# An antibody Fv against an exosortase-associated EpsI family protein

## The starting design

The starting design was an antibody Fv that gripped an exosortase-associated EpsI family protein with both its heavy chain (HC) and its light chain (LC).

Target sequence: MSFYKGMLLAITFLTTYSYAQDCLSNLPQSVRSAVEQDHWTIVQPQDLSGNDPQIFRVNHPGECPGVTAGNFYPKGKSSYLVATIQRDDQKNPTEKLTLVFFKKNLPVTAVVVPPTQVADPFVVWKLRPGHYQDLYGTKATISRESFVYEKLVGPAKQFYYDGTHLKSFVISR

Starting sequences: VH: QVQLQQSGAELVRPGASVTLSCKASGYTFTNNPIHWVKQTPVHGLEWIGTIDQPLRYIAYNQKFKGKAILTAGKSSSTAYMELRSLTSEDSAVYYCTGWDNGRQYWGQGTLVTVSA VL: DVVMTQTPLSLPVSLGDQASISCRSSQSVEDWDGDNYLHWYLQKPGQSPNLLIYKASERASGVPDRFSGSGSGTDFTLKISRVEAEDLGVYFCSQALYKTITFGGGTKLEIK

In silico complex, binder last:
């Protein structure tokens, strides 16, 4: 009987530990340092409202709601879209979306979605290159990876770079 | 042309379950969020829920959670809604609807009548 | 849930009249980028609803230009510049910004 109690405690601890660490474990420290200045923190599952952590986990297994990596930006190398949040005790938190790319091996940031007060924090995830159409009929062939930034269960936009210019589709609502 | 073809009218007893279908034809079923909407004279139009394949989720109006179960068959281009534990309050016309190419398409509606 | 209030509930008109229908939401339906997720539908007798206007002011494909939508935030208006017989039916507004999509109670456009 005591043997099972010991194993149960270990399983609970490992599950909690693995979940938190897996979300950001592959994010380079230089990217993290560039986006977590001035009390900004990367959006994690525990930052999401209501049942959104479960919705995200079921539909985006193994992904972090605040980070996606890919070839989004045309300046050659890997890039990141990072959603960061700032909390205030007296109001809803504020969230922004930042592109991180590299010049001469140094991170460069550009704000994609400006700081916005959110009751329900937004998540970010990526789409493969392909042929896409928005709800309203605009079509594009997107040769790079693109990203979705959305409040779960709400309007959603797919964003992509056409050259250095950011374009978007409405893909729900 | 996109068309949403719904299954035929249902006459069912209280306590039973029923599954309604919505078959998409035309371009792009897998890129369309499919919504289900209930219409009654008393409550008007009520959103039940959505299967949103582009966003990888199924969402429900809290009022219908446990009452309705949404599923889809990707290869058959068909969305399904199961209504459970039917009561007279579930008697309504049920629509499926989705967006494609700048238009929102609605099925013709399925009448469900729950009668003892 | 966001409550959508339409006025008037019934709007009797003569053919050729201008008609104006109001929709008010209990919370703003404007998203962070300025888009208003408010849609207008017409349901003709015996038919499914059909989209007229999306995002407050954009006409859906195939909708005549006598239909126009305006407004932002919480207050929206659908206008019909010259009512035709095919325009009769029930008009609904809907918001799609929040997790639960909600509809207005409808406005019946009918002949005097």
């Amino acid at each position: 009987m005591s043997f099972y109690k010991g194993m149960l405690l270990a399983i609970t601890f490992l599950t909690t530990y693995s979940y938190a660490q897996d979300c950001l474990s592959n994010l380079p420290q230089s990217v993290r340092s560039a986006v977590e200045q001035d009390h900004w923190t990367i959006v994690q599952p525990q930052d999401l409202s209501g049942n959104d952590p479960q919705i995200f986990r079921v539909n985006h297994p193994g992904e972090c709601p605040g980070v996606t990596a890919g070839n989004f930006y045309p300046k050659g190398k890997s890039s990141y879209l990072v959603a960061t949040i700032q909390r205030d005790d007296q109001k809803n938190p504020t969230e922004k979306l930042t592109l991180v790319f590299f010049k001469k091996n140094l991170p460069v940031t550009a704000v994609v979605v400006p700081p916005t007060q959110v009751a329900d924090p937004f998540v970010v995830w990526k789409l493969r290159p392909g042929h896409y159409q928005d709800l309203y009929g605009t079509k594009a062939t997107i040769s790079r990876e693109s990203f979705v930034y959305e409040k779960l269960v709400g309007p959603a936009k797919q964003f992509y770079y056409d050259g250095t210019h950011l374009k978007s589709f409405v893909i729900s609502r | 042309q996109v068309q949403l073809q719904q299954s035929g009218a249902e006459l069912v007893r209280p306590g039973a379950s029923v599954t309604l279908s919505c078959k998409a034809s035309g371009y792009t079923f897998t890129n369309n969020p499919i919504h289900w909407v209930k219409q009654t004279p008393v409550h008007g139009l009520e959103w039940i829920g959505t299967i949103d394949q582009p966003l990888r989720y199924i969402a429900y109006n809290q009022k219908f959670k446990g009452k309705a179960i949404l599923t889809a068959g990707k290869s058959s281009s068909t969305a399904y809604m199961e209504l459970r534990s039917l009561t007279s309050e579930d008697s309504a016309v049920y629509y499926c609807t989705g967006w494609d190419n700048g238009r929102q398409y609605w099925g013709q509606g399925t009448l469900v009548t729950v009668s003892a | 849930d966001v409550v959508m209030t339409q006025t008037p509930l019934s709007l009797p008109v003569s053919l050729g009249d201008q008609a104006s229908i109001s929709c008010r939401s209990s919370q703003s339906v404007e998203d962070w980028d300025g888009d208003n997720y408010l849609h207008w539908y017409l349901q003709k007798p015996g038919q499914s609803p059909n989209l007229l206007i999306y995002k407050a002011s954009e006409r859906a494909s195939g909708v005549p230009d006598r239909f126009s939508g305006s407004g932002s935030g919480t207050d929206f208006t659908l206008k019909i510049s010259r009512v035709e017989a095919e325009d009769l039916g029930v008009y609904f507004c809907s918001q799609a910004l929040y997790k639960t999509i909600t509809f207005g109670g409808g406005t019946k456009l009918e002949i005097k």

Numbering is sequential along each chain, and residues without HC or LC belong to the target. Structures and binding changes were all computed, reflecting how a model judged each variant's interface, and none was measured.

LC CDR-L3 wrapped around R173, the last target residue shown, while CDR-L1 offered acidic side chains to K157. HC CDR-H2 lay against W125 and V153, and CDR-H3 against L135 and Y136. Each step mutated the best design so far, the parent.

## The LC loops around P155

Step 1 changed LC Y to F at position 37 and L to Y at position 97. Both old residues rested on P155, and LC Y37 also on R173. The pair ranked better and became the parent. LC F37 kept its contacts and added V170, while LC Y97 stayed on P155. Shedding a hydroxyl may suit this greasy patch, and rings stack well on proline, but neither mutation was tested alone.

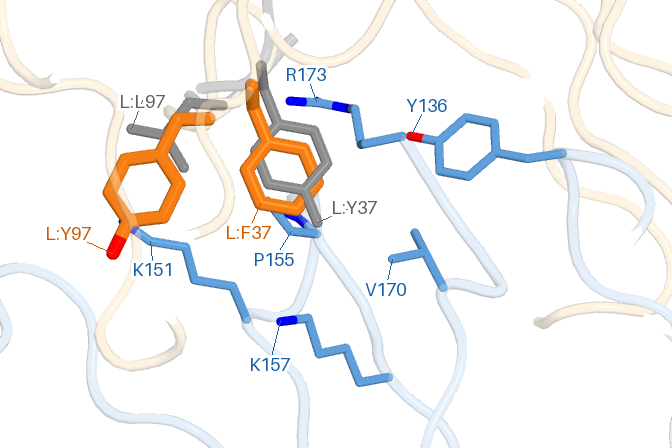
LC Y to F at position 37 and L to Y at position 97 near P155, V170 and R173, with old side chains gray, new ones orange and target residues blue. The close-ups each come from a single predicted structure, whose polar contacts are dashed; the discussion ignores those that don't recur across predictions.

## The HC loops and their LC partners

In step 2, HC R to H at position 56 accompanied HC N to Y at position 101. The arginine had touched N59, H60 and W125, and the asparagine had hydrogen-bonded to Q133. This variant ranked worse. HC H56 only grazed N59, while HC Y101 leaned on Q133 and bonded to L135 through the backbone. Lost reach or the lost Q133 bond could be responsible.

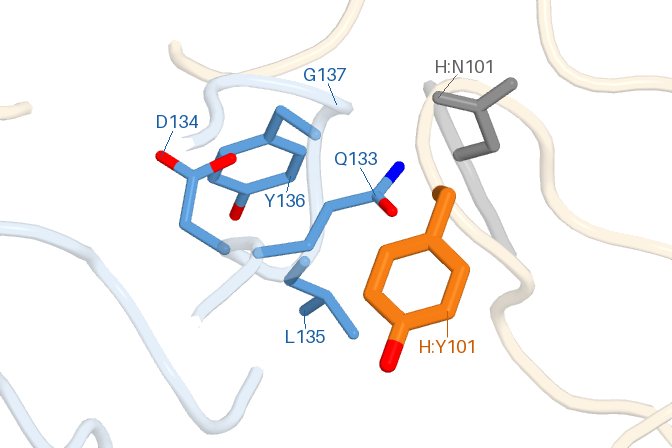
HC N to Y at position 101, beside Q133 and L135.

Step 3 combined HC N to M at position 101, the partner of Q133, with LC F to L at position 37, which covered P155, V170 and R173. The result was predicted to be very harmful. HC M101 traded Q133 for G137 and a backbone bond to L135, and LC L37 retained only P155. Leucine probably covered too little of the patch, though the methionine may share the blame.

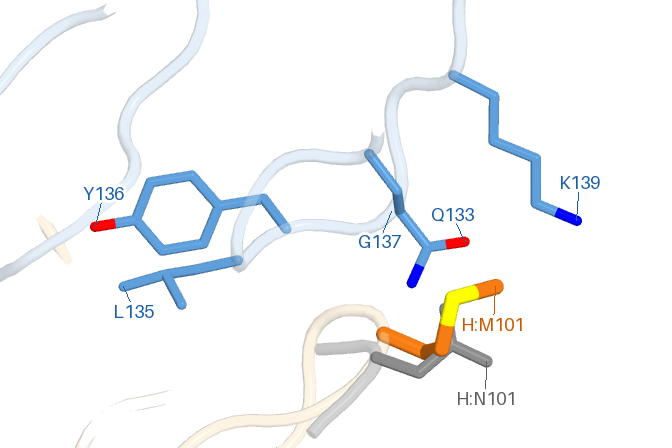
HC N to M at position 101, near Q133, L135 and G137.

Step 4 made HC D to T at position 100, which had brushed L135, and LC Y to L at position 54, a framework residue against Y136. It ranked below the parent. HC T100 had no lasting contact, while LC L54 still met Y136. An aromatic partner may suit Y136 better, but the contacts gave no clear explanation.

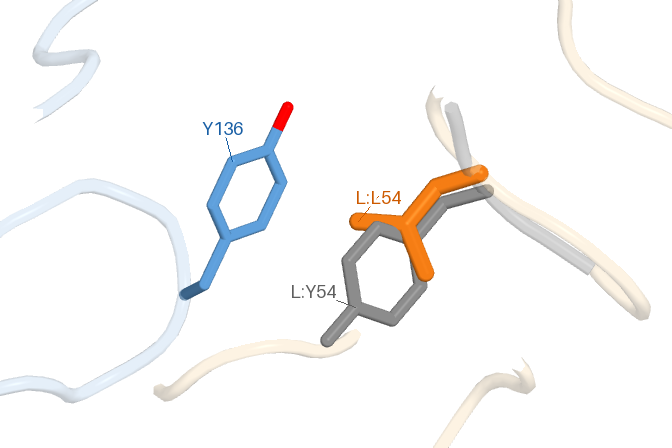
LC Y to L at position 54, beside Y136.

Step 5 took HC R to N at position 56, beside N59, H60 and W125, and LC K to L at position 99. That lysine had formed a salt bridge with D52, touched D120 and V153, and bonded to L152 and R173. The ranking fell sharply. HC N56 lost touch with the target, and LC L99 kept only its backbone bond to R173. Removing a positive charge between acidic residues was a plausible cause, alongside the shorter HC side chain.

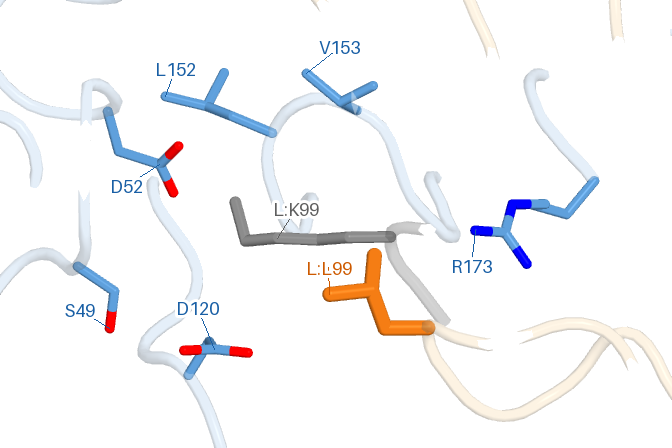
LC K to L at position 99, among D52, D120, L152 and R173.

## Around K157 and R173

Step 6 was a single mutation, LC D to Y at position 35, where the aspartate had paired with K157. It ranked far worse. The tyrosine found no steady partner and the Fv shifted, with CDR-H2 losing contacts at N59 and V153 as CDR-H1 met H131 and Q133. The salt bridge may have helped fix the orientation, or the ring may have been too bulky.

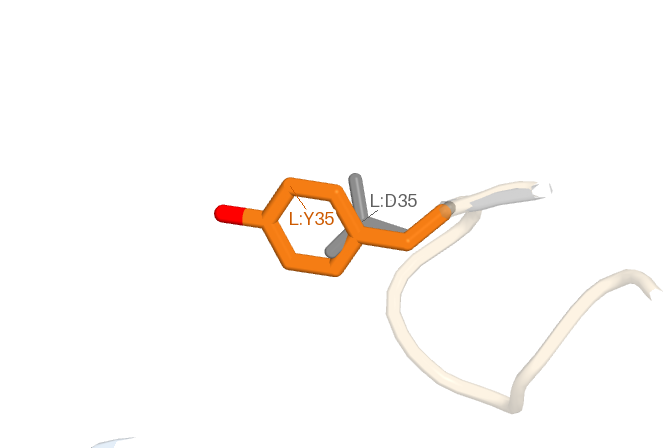
LC D to Y at position 35, with no target residues drawn.

Step 7 changed LC H to K at position 39, which in the parent only skimmed Y136 and R173. This was predicted to be helpful, and it was carried forward. LC K39 hydrogen-bonded to the backbone of R173, and LC W32 gained F122 and Y149, although the HC gave up contacts with N59 and L135. Lysine's length and charge probably suited the backbone oxygens at the target's chain end.

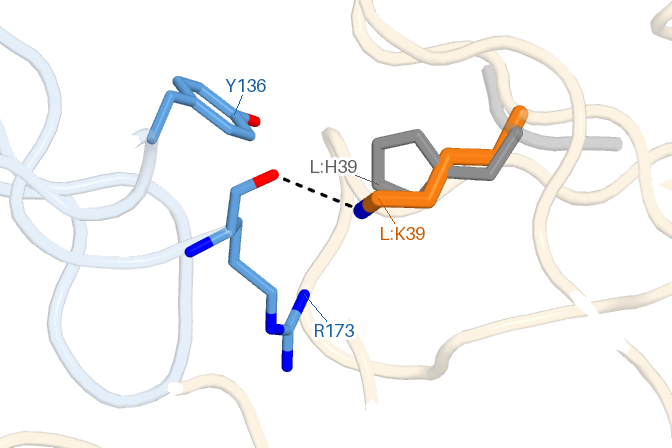
LC H to K at position 39, near Y136 and R173.

Step 8 tried LC Y to K at position 97, where the ring lay on P155 and the backbone bonded to K151. The variant ranked far below its parent, and the model could not place it reliably. Leucine and tyrosine had both been accommodated here, suggesting a need for hydrophobic packing. A positive charge near K151 may also have hurt.

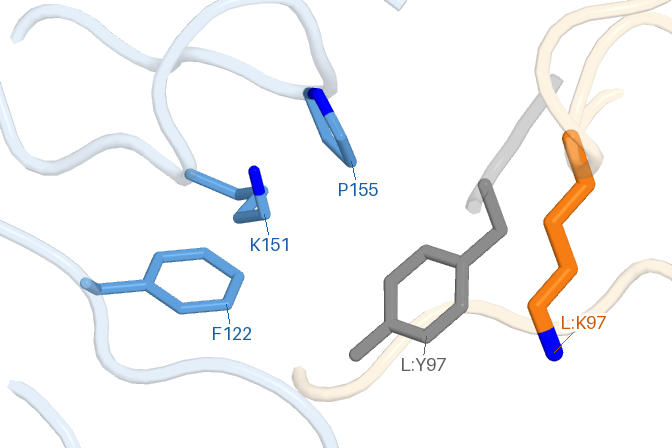
LC Y to K at position 97, near F122, K151 and P155.

## The V153 and Y136 surfaces

Step 9 paired HC Y to H at position 57, which rested on I55 and V153, with HC G to R at position 102, lightly touching L135, Y136 and G137. Together they were predicted to be harmful. HC H57 kept I55 but lost V153, and HC R102 lay against Y136. The smaller ring may have covered too little, or the loop may have needed glycine's flexibility.

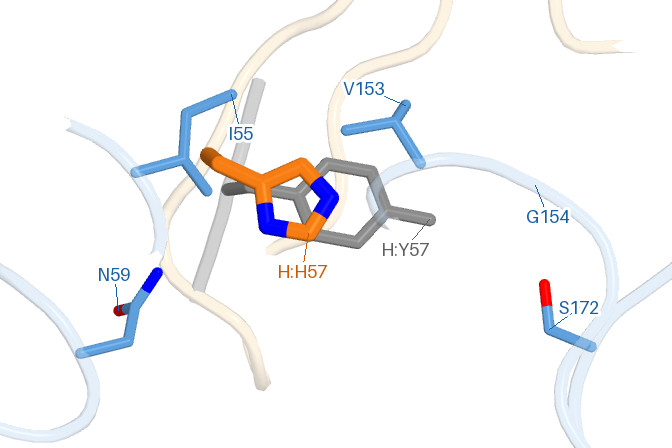
HC Y to H at position 57, near I55 and V153.

Step 10 changed HC W to F at position 99, against L135 and Y136, and LC F to L at position 37, against P155, V170 and R173. A much worse ranking followed. No trustworthy binding mode emerged, so new contacts could not be read. Shrinking both hydrophobic side chains plausibly removed too much buried surface.

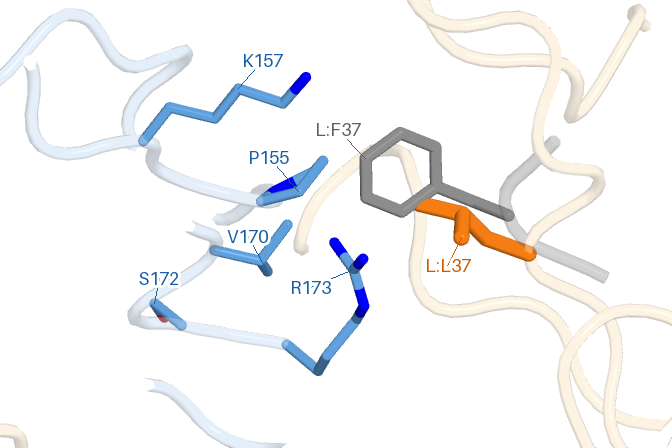
LC F to L at position 37, near P155, V170 and R173.

## The CDR-L1 acids and CDR-L3

Step 11 brought LC D to I at position 31, another partner of K157, and LC Y to F at position 98, whose backbone bonded to R173. The prediction was strongly harmful, with the placement uncertain. Phenylalanine could in principle preserve a backbone bond, so the lost charge was the likelier culprit, though this was not isolated.

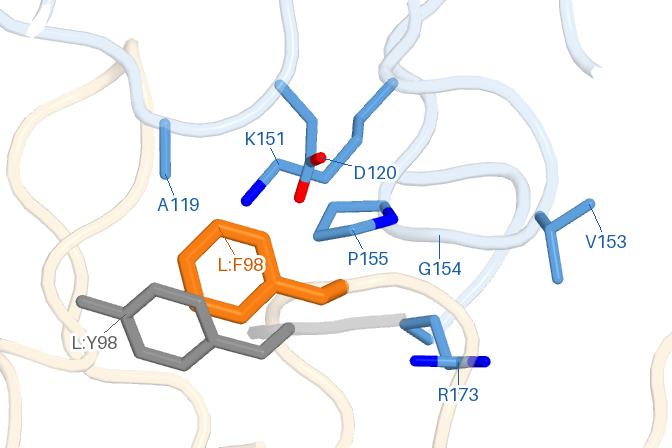
LC Y to F at position 98, near D120, K151 and R173.

Step 12 joined LC D to N at position 33, also salt-bridged to K157, with LC F to L at position 37, on the P155 patch. It ranked far worse and gave no dependable arrangement. Asparagine keeps aspartate's shape without its charge, which may have mattered, but the leucine had already appeared in other steep declines.

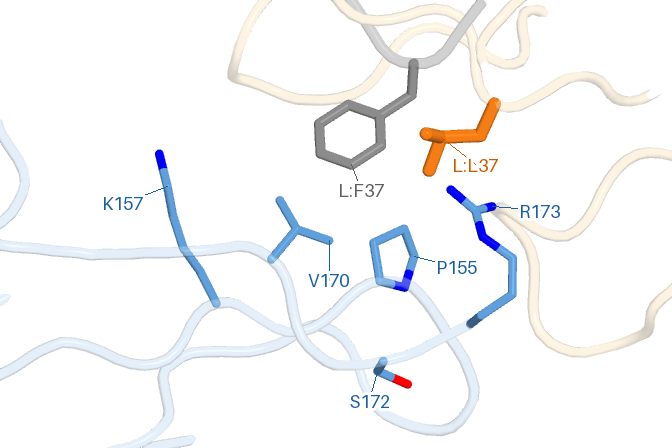
LC F to L at position 37, with P155, K157, V170 and R173.

Step 13 mutated LC Y to E at position 97, beside K151 and P155, and LC K to Y at position 99, which engaged D52, D120, L152 and R173. These were predicted to do great harm, leaving the complex ill-defined. Glutamate, like lysine before it, probably made a poor cover for P155, and tyrosine could not form the D52 salt bridge.

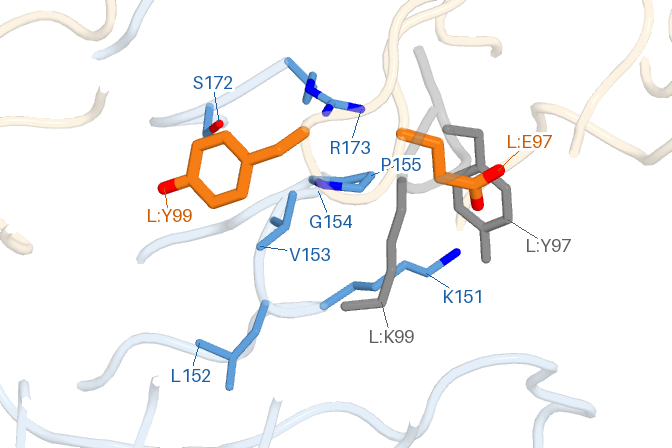
LC Y to E at position 97 and K to Y at position 99, near K151, P155 and R173.

## The HC rim and the R173 site

Step 14 made HC N to Q at position 32, which had no steady contact. It was predicted to be harmless, ranking about level, and the parent was retained. Glutamine did not engage the target either, which probably explained the indifference.

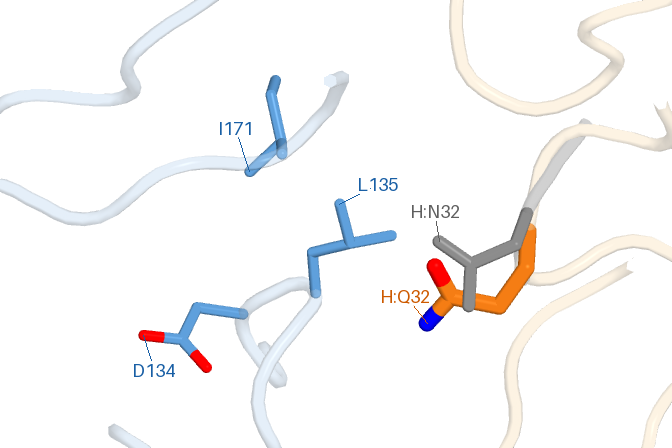
HC N to Q at position 32, near D134, L135 and I171.

Step 15 combined HC Y to D at position 57, on I55 and V153, with LC I to R at position 101, against R173. This ranked much worse. HC D57 kept only V153. LC R101 bonded to the backbone of R173, but LC K39 and LC A96 lost their bonds there, and LC K39 sat near R173's like charge. Crowded positive charges and lost hydrophobic cover were both plausible causes.

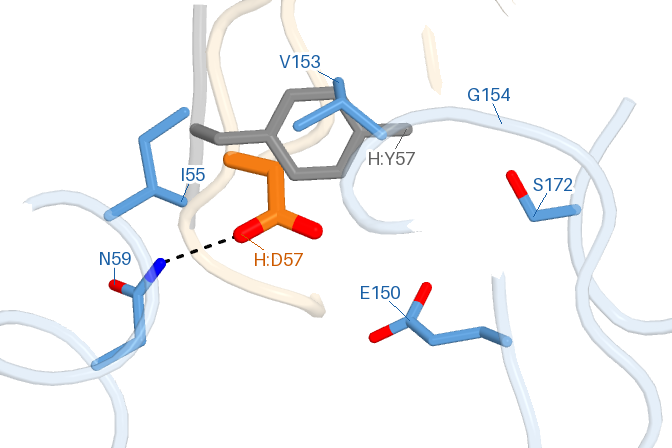
HC Y to D at position 57, near I55 and V153.

## What the target favored

The best design came from step 7 and ranked far better than the start. It carried LC Y to F at position 37, H to K at position 39 and L to Y at position 97, and its predicted interface was confident.

Final sequences: VH: QVQLQQSGAELVRPGASVTLSCKASGYTFTNNPIHWVKQTPVHGLEWIGTIDQPLRYIAYNQKFKGKAILTAGKSSSTAYMELRSLTSEDSAVYYCTGWDNGRQYWGQGTLVTVSA VL: DVVMTQTPLSLPVSLGDQASISCRSSQSVEDWDGDNFLKWYLQKPGQSPNLLIYKASERASGVPDRFSGSGSGTDFTLKISRVEAEDLGVYFCSQAYYKTITFGGGTKLEIK

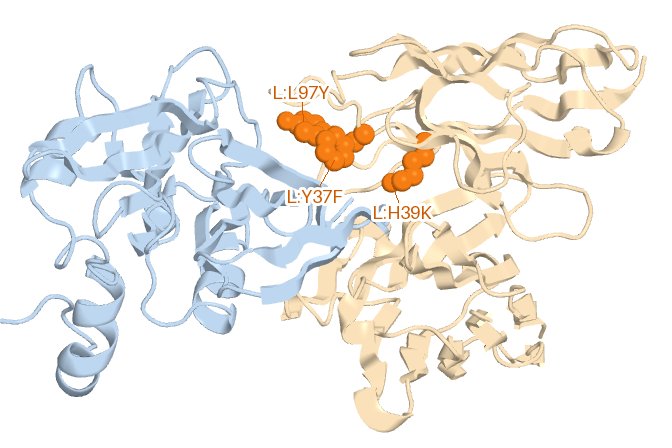
The final complex, with the target pale blue, the binder pale orange and side chains differing from the start as orange spheres.

The predictions favored aspartates at LC 31, 33 and 35 around K157, lysine at LC 39 for the R173 backbone, and lysine at LC 99 for D52. They favored aromatic rings at LC 37 and 97 over P155, at HC 57 over I55 and V153, and at HC 99 and LC 54 against Y136. LC W32, never mutated, covered the V113, F122 and F159 patch, while LC I101 and the CDR-L3 backbone held R173.

The changes to avoid, on these predictions, were replacing the acids, shrinking the rings, putting a charge at LC 97 and crowding another positive charge beside R173. The single mutations at LC 35, 39 and 97 gave the firmest evidence, and the other preferences rested on paired mutations.